The target is a type II toxin-antitoxin system RelE/ParE family toxin from the Parcubacteria group.

Target sequence: MDKMLKFLRKLSKKELKKMLQVIDDIERGNISHLDVKRLSGHTNIFRVRVGDIRILYIRSKTEYRLVRIERRSDTTYNL

Starting minibinder sequence: HMPTFKELKERLGGLLLALGERPFYRRFAERRLRRRGYSAEEAERIASEKVAKIYERGKEIEKEIEKIERQ

Predicted starting complex, target first:
Amino acid sequence: MDKMLKFLRKLSKKELKKMLQVIDDIERGNISHLDVKRLSGHTNIFRVRVGDIRILYIRSKTEYRLVRIERRSDTTYNL
Amino acid sequence: HMPTFKELKERLGGLLLALGERPFYRRFAERRLRRRGYSAEEAERIASEKVAKIYERGKEIEKEIEKIERQ
């Protein structure tokens, strides 16, 4: 399974909707309301937090690309 | 291979459609088209076509998941 698809499948409807809106905002440069940071030492790599979800992405001249997506504090205890 | 945000949005749309969130995704697509200068009528038509296309990709995504879950 594509790791991205496996991750997205676990998200709630609310999280999916929010994620879609955030991704669209980033593409439009409308990021002042978002928790976005540029990675130190990199001009083109950014991190955005959406609730407890963290997205690492690359900005180029023509497009944005996903590097990593994960829950910030996702801990699974299976007893 | 790093997916583009375009690909990411398509997968998010497909999952939302599979979960019955067609009105949300359609409105999302219409708003984007209206921002780009399309009329209300054109935005509705194009968004409807996009939703149908993403729905079909969602069916392919489900098949891909089933294959991977078998090993």

Every structure and outcome described here is a computed prediction, not a measurement.

How does F5V+L15M+F24R compare with the starting design, which is the current lead? In the binder's first helix, Phe5 nestles among target Ile23, Ile26, Glu27, Tyr57, Tyr64 and Arg65, while binder Leu15 meets target Leu8, Arg9 and Leu16. Binder Phe24, in the second helix, lies against target Lys17 and Gln21.

Result: The mutant is predicted to be strongly deleterious, and it cannot be placed reliably on the target. Valine may leave the pocket around binder position 5 underfilled, but any of the three mutations could be responsible.

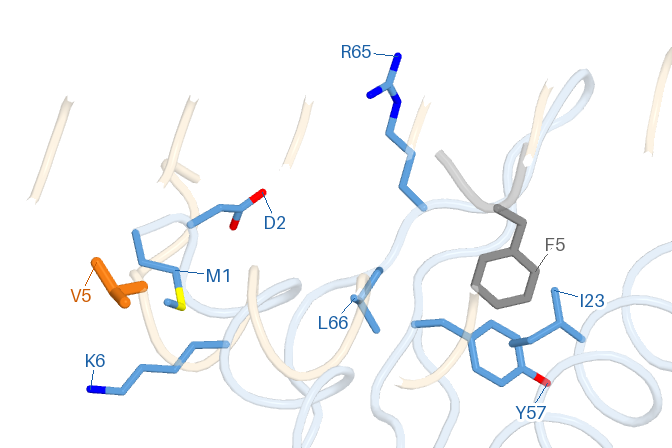
F5V laid onto the earlier pose near target Ile23, Tyr57, Arg65 and Leu66, with the old side chain gray, the new one orange and target residues blue. The close-ups each come from a single predicted structure, whose polar contacts are dashed; a bond that most other predictions lack is treated as absent in the text.

What does K9H+E21Y+R35K do? Binder Lys9, in the first helix, lies along target Leu20 and Ile23 and forms a salt bridge with Glu27. The binder's loop residue Glu21 pairs with target Lys13 and Lys17. Binder Arg35, in the second helix, pairs with target Asp24 beside the like-charged Arg28.

Result: It underperforms badly in silico. None of the new residues keeps those salt bridges: His9 touches only target Leu20, Tyr21 only target Lys13, and Lys35 only target Arg28. Binder Leu19 also loses its hold on target Lys13. Disruption around the target's lysines may contribute, though the mutations are not separated here.

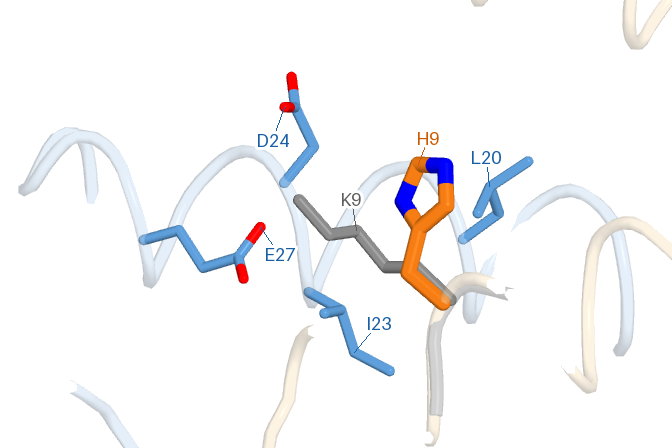
K9H with target Leu20, Ile23, Asp24 and Glu27.

How does T4A+F28L+I68L fare? Thr4, in the binder's opening loop, touches target Arg65. Binder Phe28, in the second helix, covers target Leu20 and Asp24, and binder Ile68, in the third, meets target Met1.

Result: A strongly deleterious effect is predicted. Binder Leu68 still reaches target Met1, but Ala4 only grazes the target, and binder Leu28 keeps target Leu20 while losing Asp24. The smaller side chains plausibly cover too little surface, although this mutant alone cannot show which loss matters.

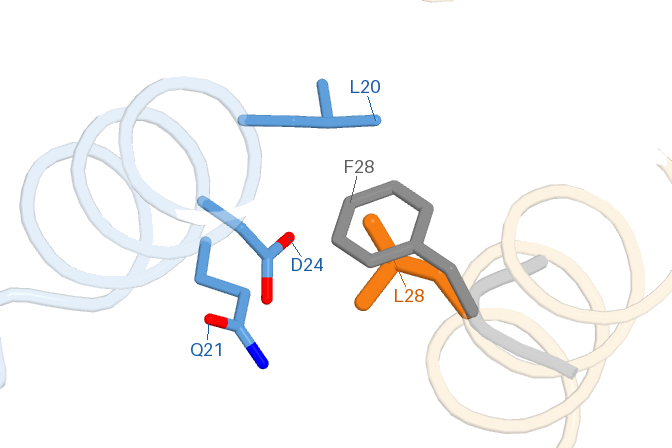
F28L with target Leu20, Gln21 and Asp24.

What happens with R35L alone? Binder Arg35 has mixed surroundings, attracted to target Asp24 but pressed against the positive target Arg28.

Result: The mutation is predicted to be neutral and is not kept. Leu35 still touches target Arg28, and binder Lys9 picks up a salt bridge to target Asp24. Removing an attraction and a repulsion together may leave the balance unchanged.

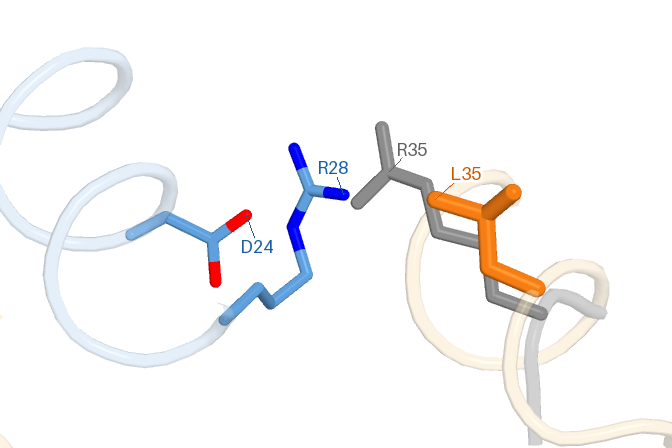
R35L with target Asp24 and Arg28.

What is the effect of L16W? Leu16 in the binder's first helix rests against the target's own Leu16 and Lys17. Tryptophan is also hydrophobic and offers more surface.

Result: The mutant underperforms by a wide margin in silico, and no dependable bound arrangement emerges. There are no new contacts to interpret, but a reasonable inference is that the rigid indole ring is too large for this space between helices.

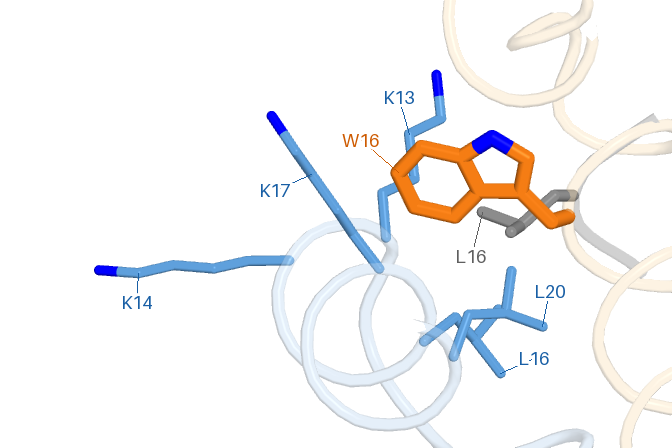
L16W with target Lys13, Leu16, Lys17 and Leu20.

How does the binder's opening loop respond to P3K? Its Pro3 touches target Met4 and Leu66 and shares a backbone hydrogen bond with the latter.

Result: The prediction is neutral, so the starting design remains the current lead. Lys3 keeps the backbone bond and gains a salt bridge to target Asp2, while binder Met2 loses its hydrogen bond to target Arg65 and some packing disappears. The gains and losses may cancel.

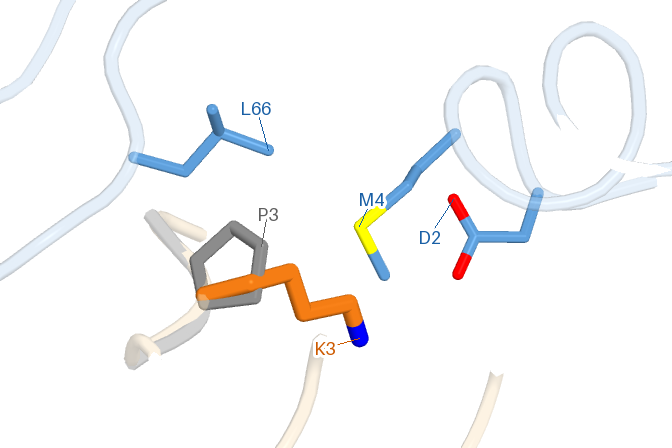
P3K with target Asp2, Met4 and Leu66.

What comes of E62M? Glu62 sits in the binder's third helix and has no lasting contact with the target.

Result: This mutation is predicted to be beneficial, and the mutant becomes the current lead. Met62 lies against target Arg9, probably because its flexible, nonpolar chain suits the hydrocarbon stem of arginine. Elsewhere, binder Lys9 gains a salt bridge to target Asp24, and binder Leu8 loses contact with target Leu8.

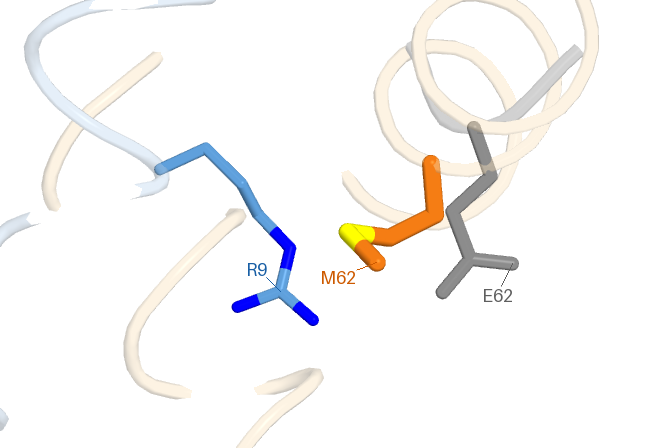
E62M with target Arg9.

Where does P3G+L12I+E69H land? Binder Pro3 lies against target Met4 and Leu66. Binder Leu12, in the first helix, sits among target Leu8, Met19 and Leu20, and binder Glu69, in the third, now only brushes target Arg9.

Result: It is level with the current lead in silico and is set aside. Gly3 gives up its packing but retains the backbone bond to target Leu66, Ile12 adds target Leu16, and His69 stays marginal. Since proline, lysine and glycine all appear tolerated at binder position 3, the backbone probably matters more there than the side chain.

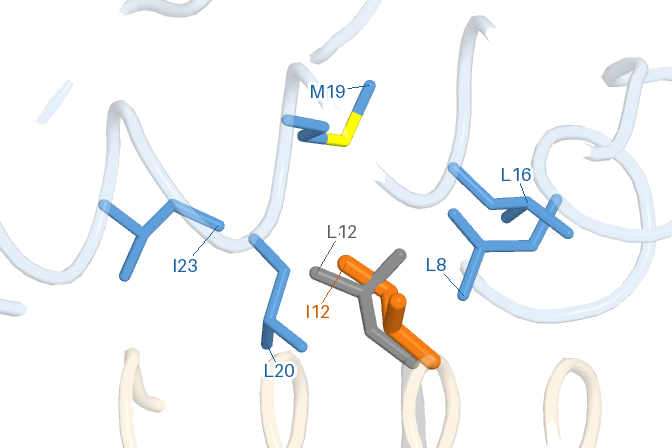
L12I with target Leu8, Leu16, Met19 and Leu20.

What about L12E+L15F+E21D? Binder Leu12 contacts target Leu8, Met19 and Leu20, and binder Leu15 contacts target Leu8 and Leu16. Binder Glu21 bridges target Lys13 and Lys17.

Result: The combination is predicted to be highly deleterious. Glu12 ends up away from the hydrophobic patch, near the like-charged target Asp2. Phe15 finds no stable partner, and Asp21 keeps a salt bridge only to target Lys17. Binder Leu16 now meets target Leu5, Leu8 and Arg9, indicating a shifted pose. The cost of burying a charge at binder position 12 is a likely cause, though it is not isolated.

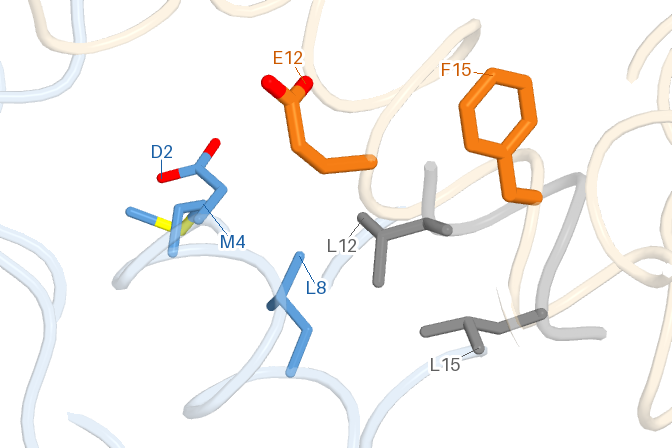
L12E and L15F, with the old binder laid onto the new pose, near target Asp2, Met4 and Leu8.

How does M2F+Y25R+I68R perform? Met2, in the binder's opening loop, touches target Ile58 and Val67. Binder Tyr25, in the second helix, rests on target Leu20, and binder Ile68 meets target Met1 and Lys6.

Result: In silico, it greatly underperforms the current lead. Phe2 spreads further over the target's strand, but Arg25 makes no sustained contact and Arg68 keeps only target Met1. Binder Phe24 also shifts from target Lys17 to Leu20. Arginine may be a poor substitute for an aromatic ring beside that leucine, though the other mutations could share the blame.

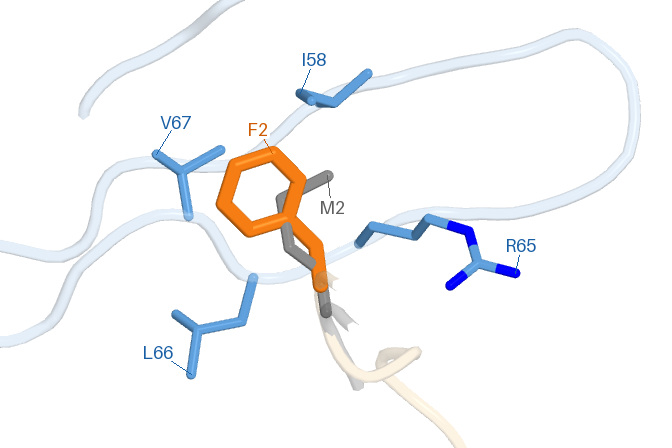
M2F with target Ile58, Arg65, Leu66 and Val67.

What does R35H change? It puts a shorter, mostly uncharged ring where binder Arg35 reaches target Asp24 and Arg28.

Result: The effect is predicted to be neutral, and arginine stays. His35 loses the salt bridge and only skims target Arg28, while binder Glu69 settles against target Arg9. As with leucine, the bridge from binder position 35 looks dispensable.

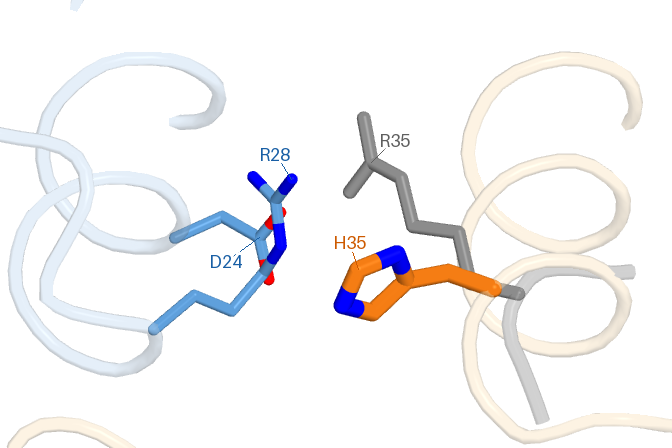
R35H with target Asp24 and Arg28.

How does F28L behave on its own? The ring of binder Phe28 spans target Leu20 and Asp24, and leucine keeps the position nonpolar.

Result: The single mutation is predicted to be strongly deleterious. Leu28 reaches only target Leu20, and a new salt bridge from binder Arg32 to target Glu27 does not compensate. The position seems to need the breadth of a ring, and this mutation could be enough to explain the earlier T4A+F28L+I68L outcome.

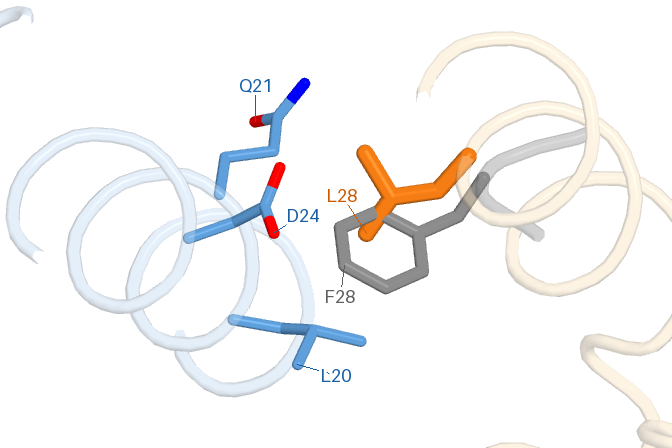
F28L beside target Leu20, Gln21 and Asp24.

What follows from K9M? In the current lead, binder Lys9 runs along target Leu20 and Ile23, and its charged tip pairs with target Asp24 and Glu27.

Result: The mutant roughly matches the current lead in silico and is not adopted. Met9 preserves the packing against target Leu20, Ile23 and Asp24, while binder Lys6 and Arg32 take over pairing with target Glu27. A long, flexible chain may be sufficient here when neighbors can supply the charge.

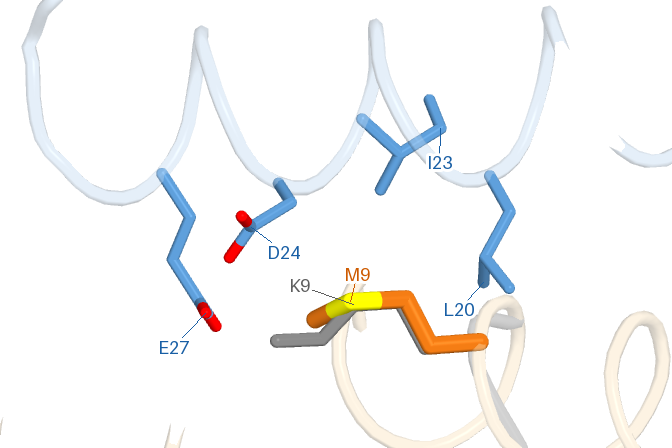
K9M with target Leu20, Ile23, Asp24 and Glu27.

How does K6T turn out? Lys6, near the start of the binder's first helix, makes only glancing contact with target Glu27.

Result: It is predicted to be neutral, and lysine is retained. Thr6 is just as loosely associated with target Glu27, consistent with a peripheral position that contributes little.

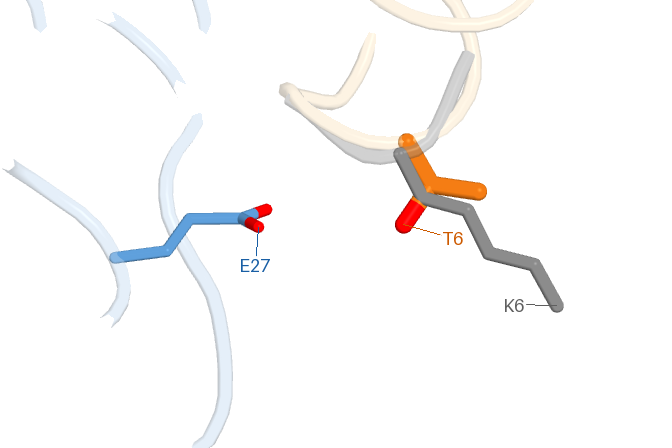
K6T with target Glu27.

What does F28W bring? It enlarges the aromatic side chain with which binder Phe28 covers target Leu20 and Asp24.

Result: The computed outcome is neutral, so phenylalanine stays. Trp28 covers the same target residues, although binder Lys9 loses its bridge to target Asp24. Taken with F28L, this suggests that a broad aromatic face matters here and that extra size adds nothing.

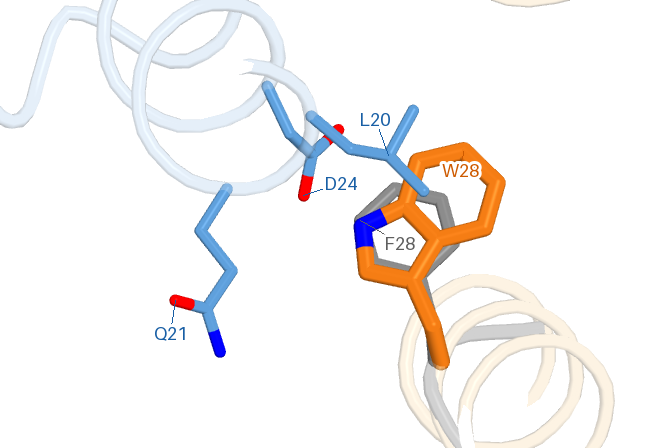
F28W with target Leu20, Gln21 and Asp24.

And R35Y? A polar aromatic residue replaces binder Arg35, the partner of target Asp24 and neighbor of target Arg28.

Result: The mutant neither outperforms nor underperforms in silico, and the current lead stands. Tyr35 leans on target Arg28 without a salt bridge, and binder Arg32 now lies near that same positive charge. Similar outcomes for leucine, histidine and tyrosine point to a permissive position.

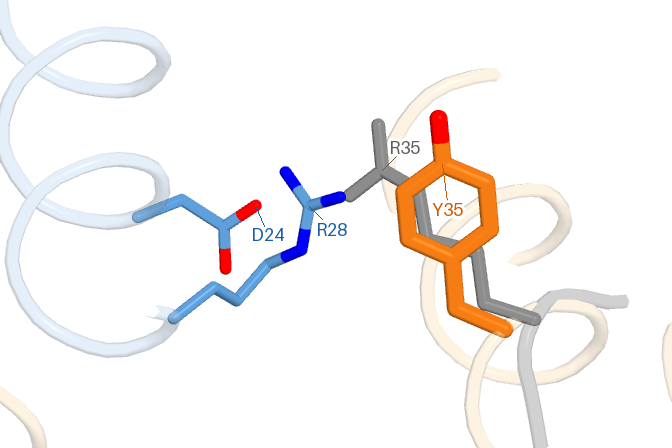
R35Y with target Asp24 and Arg28.

What happens when K9M+R11I+L12I alters the binder's first helix? Its Lys9 pairs with target Asp24 and Glu27. Binder Arg11 pairs with target Asp2 and touches Met4 and Leu5, and binder Leu12 sits among target Leu8, Met19 and Leu20.

Result: The mutant outperforms the current lead in silico, and all three mutations are carried forward. Met9 lies along target Leu20, Ile23 and Asp24, Ile11 keeps only target Leu5, and Ile12 adds target Leu16. Binder Leu8 gains target Leu66, while binder Lys6 and Arg32 pair with target Glu27. A better nonpolar fit along the helix is a plausible reason. K9M is neutral alone and L12I appears in a neutral mutant, but R11I is never tested singly, so the credit belongs to the combination.

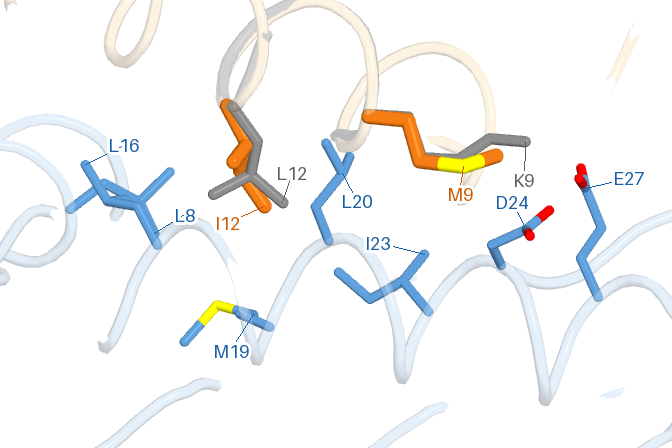
K9M and L12I with target Leu8, Leu16, Met19, Leu20, Ile23, Asp24 and Glu27.

How does K6T+R35H+K67R compare? Binder Lys6 now forms a salt bridge with target Glu27, binder Arg35 still meets target Asp24 and Arg28, and Lys67, in the binder's third helix, has no regular target partner.

Result: The set is predicted to be neutral and is not kept. Thr6 hydrogen-bonds to target Glu27 and His35 to target Arg28, while Arg67 stays out of the interface. These hydrogen bonds may stand in for the lost salt bridges, or those bridges may simply be worth little.

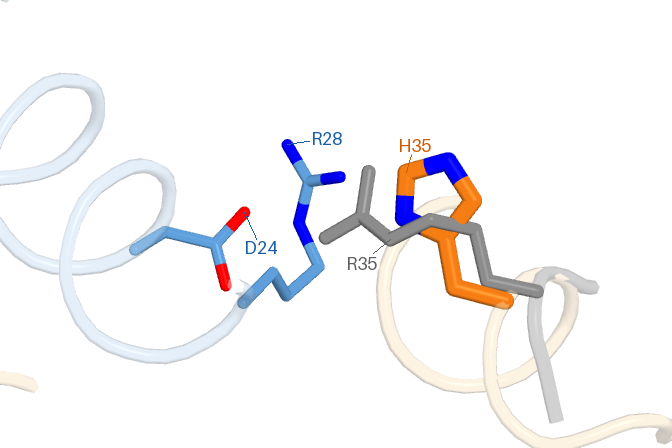
R35H beside target Asp24 and Arg28.

The best design overall carries K9M+R11I+L12I+E62M. It far outperforms the starting design in silico, and its interface is predicted with confidence.

Final sequence: HMPTFKELMEIIGGLLLALGERPFYRRFAERRLRRRGYSAEEAERIASEKVAKIYERGKEIMKEIEKIERQ

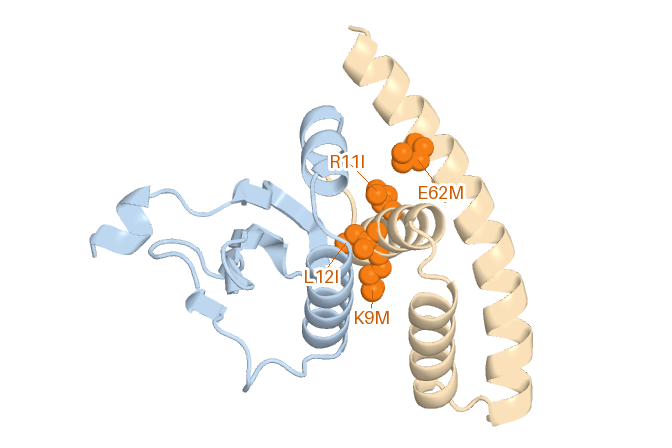
The whole final complex, with the target pale blue, the binder pale orange and the side chains that differ from the start as orange spheres.

Against this target, the predictions favor a first helix with a nonpolar face of moderately sized side chains. Binder Met9, Ile11, Ile12, Leu15 and Leu16 together cover target Leu5, Leu8, Leu16, Met19, Leu20 and Ile23. Binder Phe5 fills the site beside target Ile26 and Tyr57, and the backbone at binder positions 3 and 5 hydrogen-bonds to target Leu66 and Tyr64. In the binder's third helix, methionine at 62 is favored over glutamate beside target Arg9.

In the binder's second helix, the predictions favor phenylalanine or tryptophan at 28, over target Leu20 and Asp24. Binder Phe24, Tyr25 and Glu21, the last paired with target Lys13 and Lys17, also look worth keeping, although the evidence for them, as for Phe5 and Leu15, comes only from combined mutations. Binder positions 3, 6 and 35 accept varied side chains.

The clearest changes to avoid in the binder are shrinking position 28 to leucine and enlarging position 16 to tryptophan. Charged residues at 12 or 25, which face hydrophobic target surface, are probably unfavorable too. Overall, the predictions favor close nonpolar packing at the center of the interface, while several salt bridges at its edge can be traded at little cost.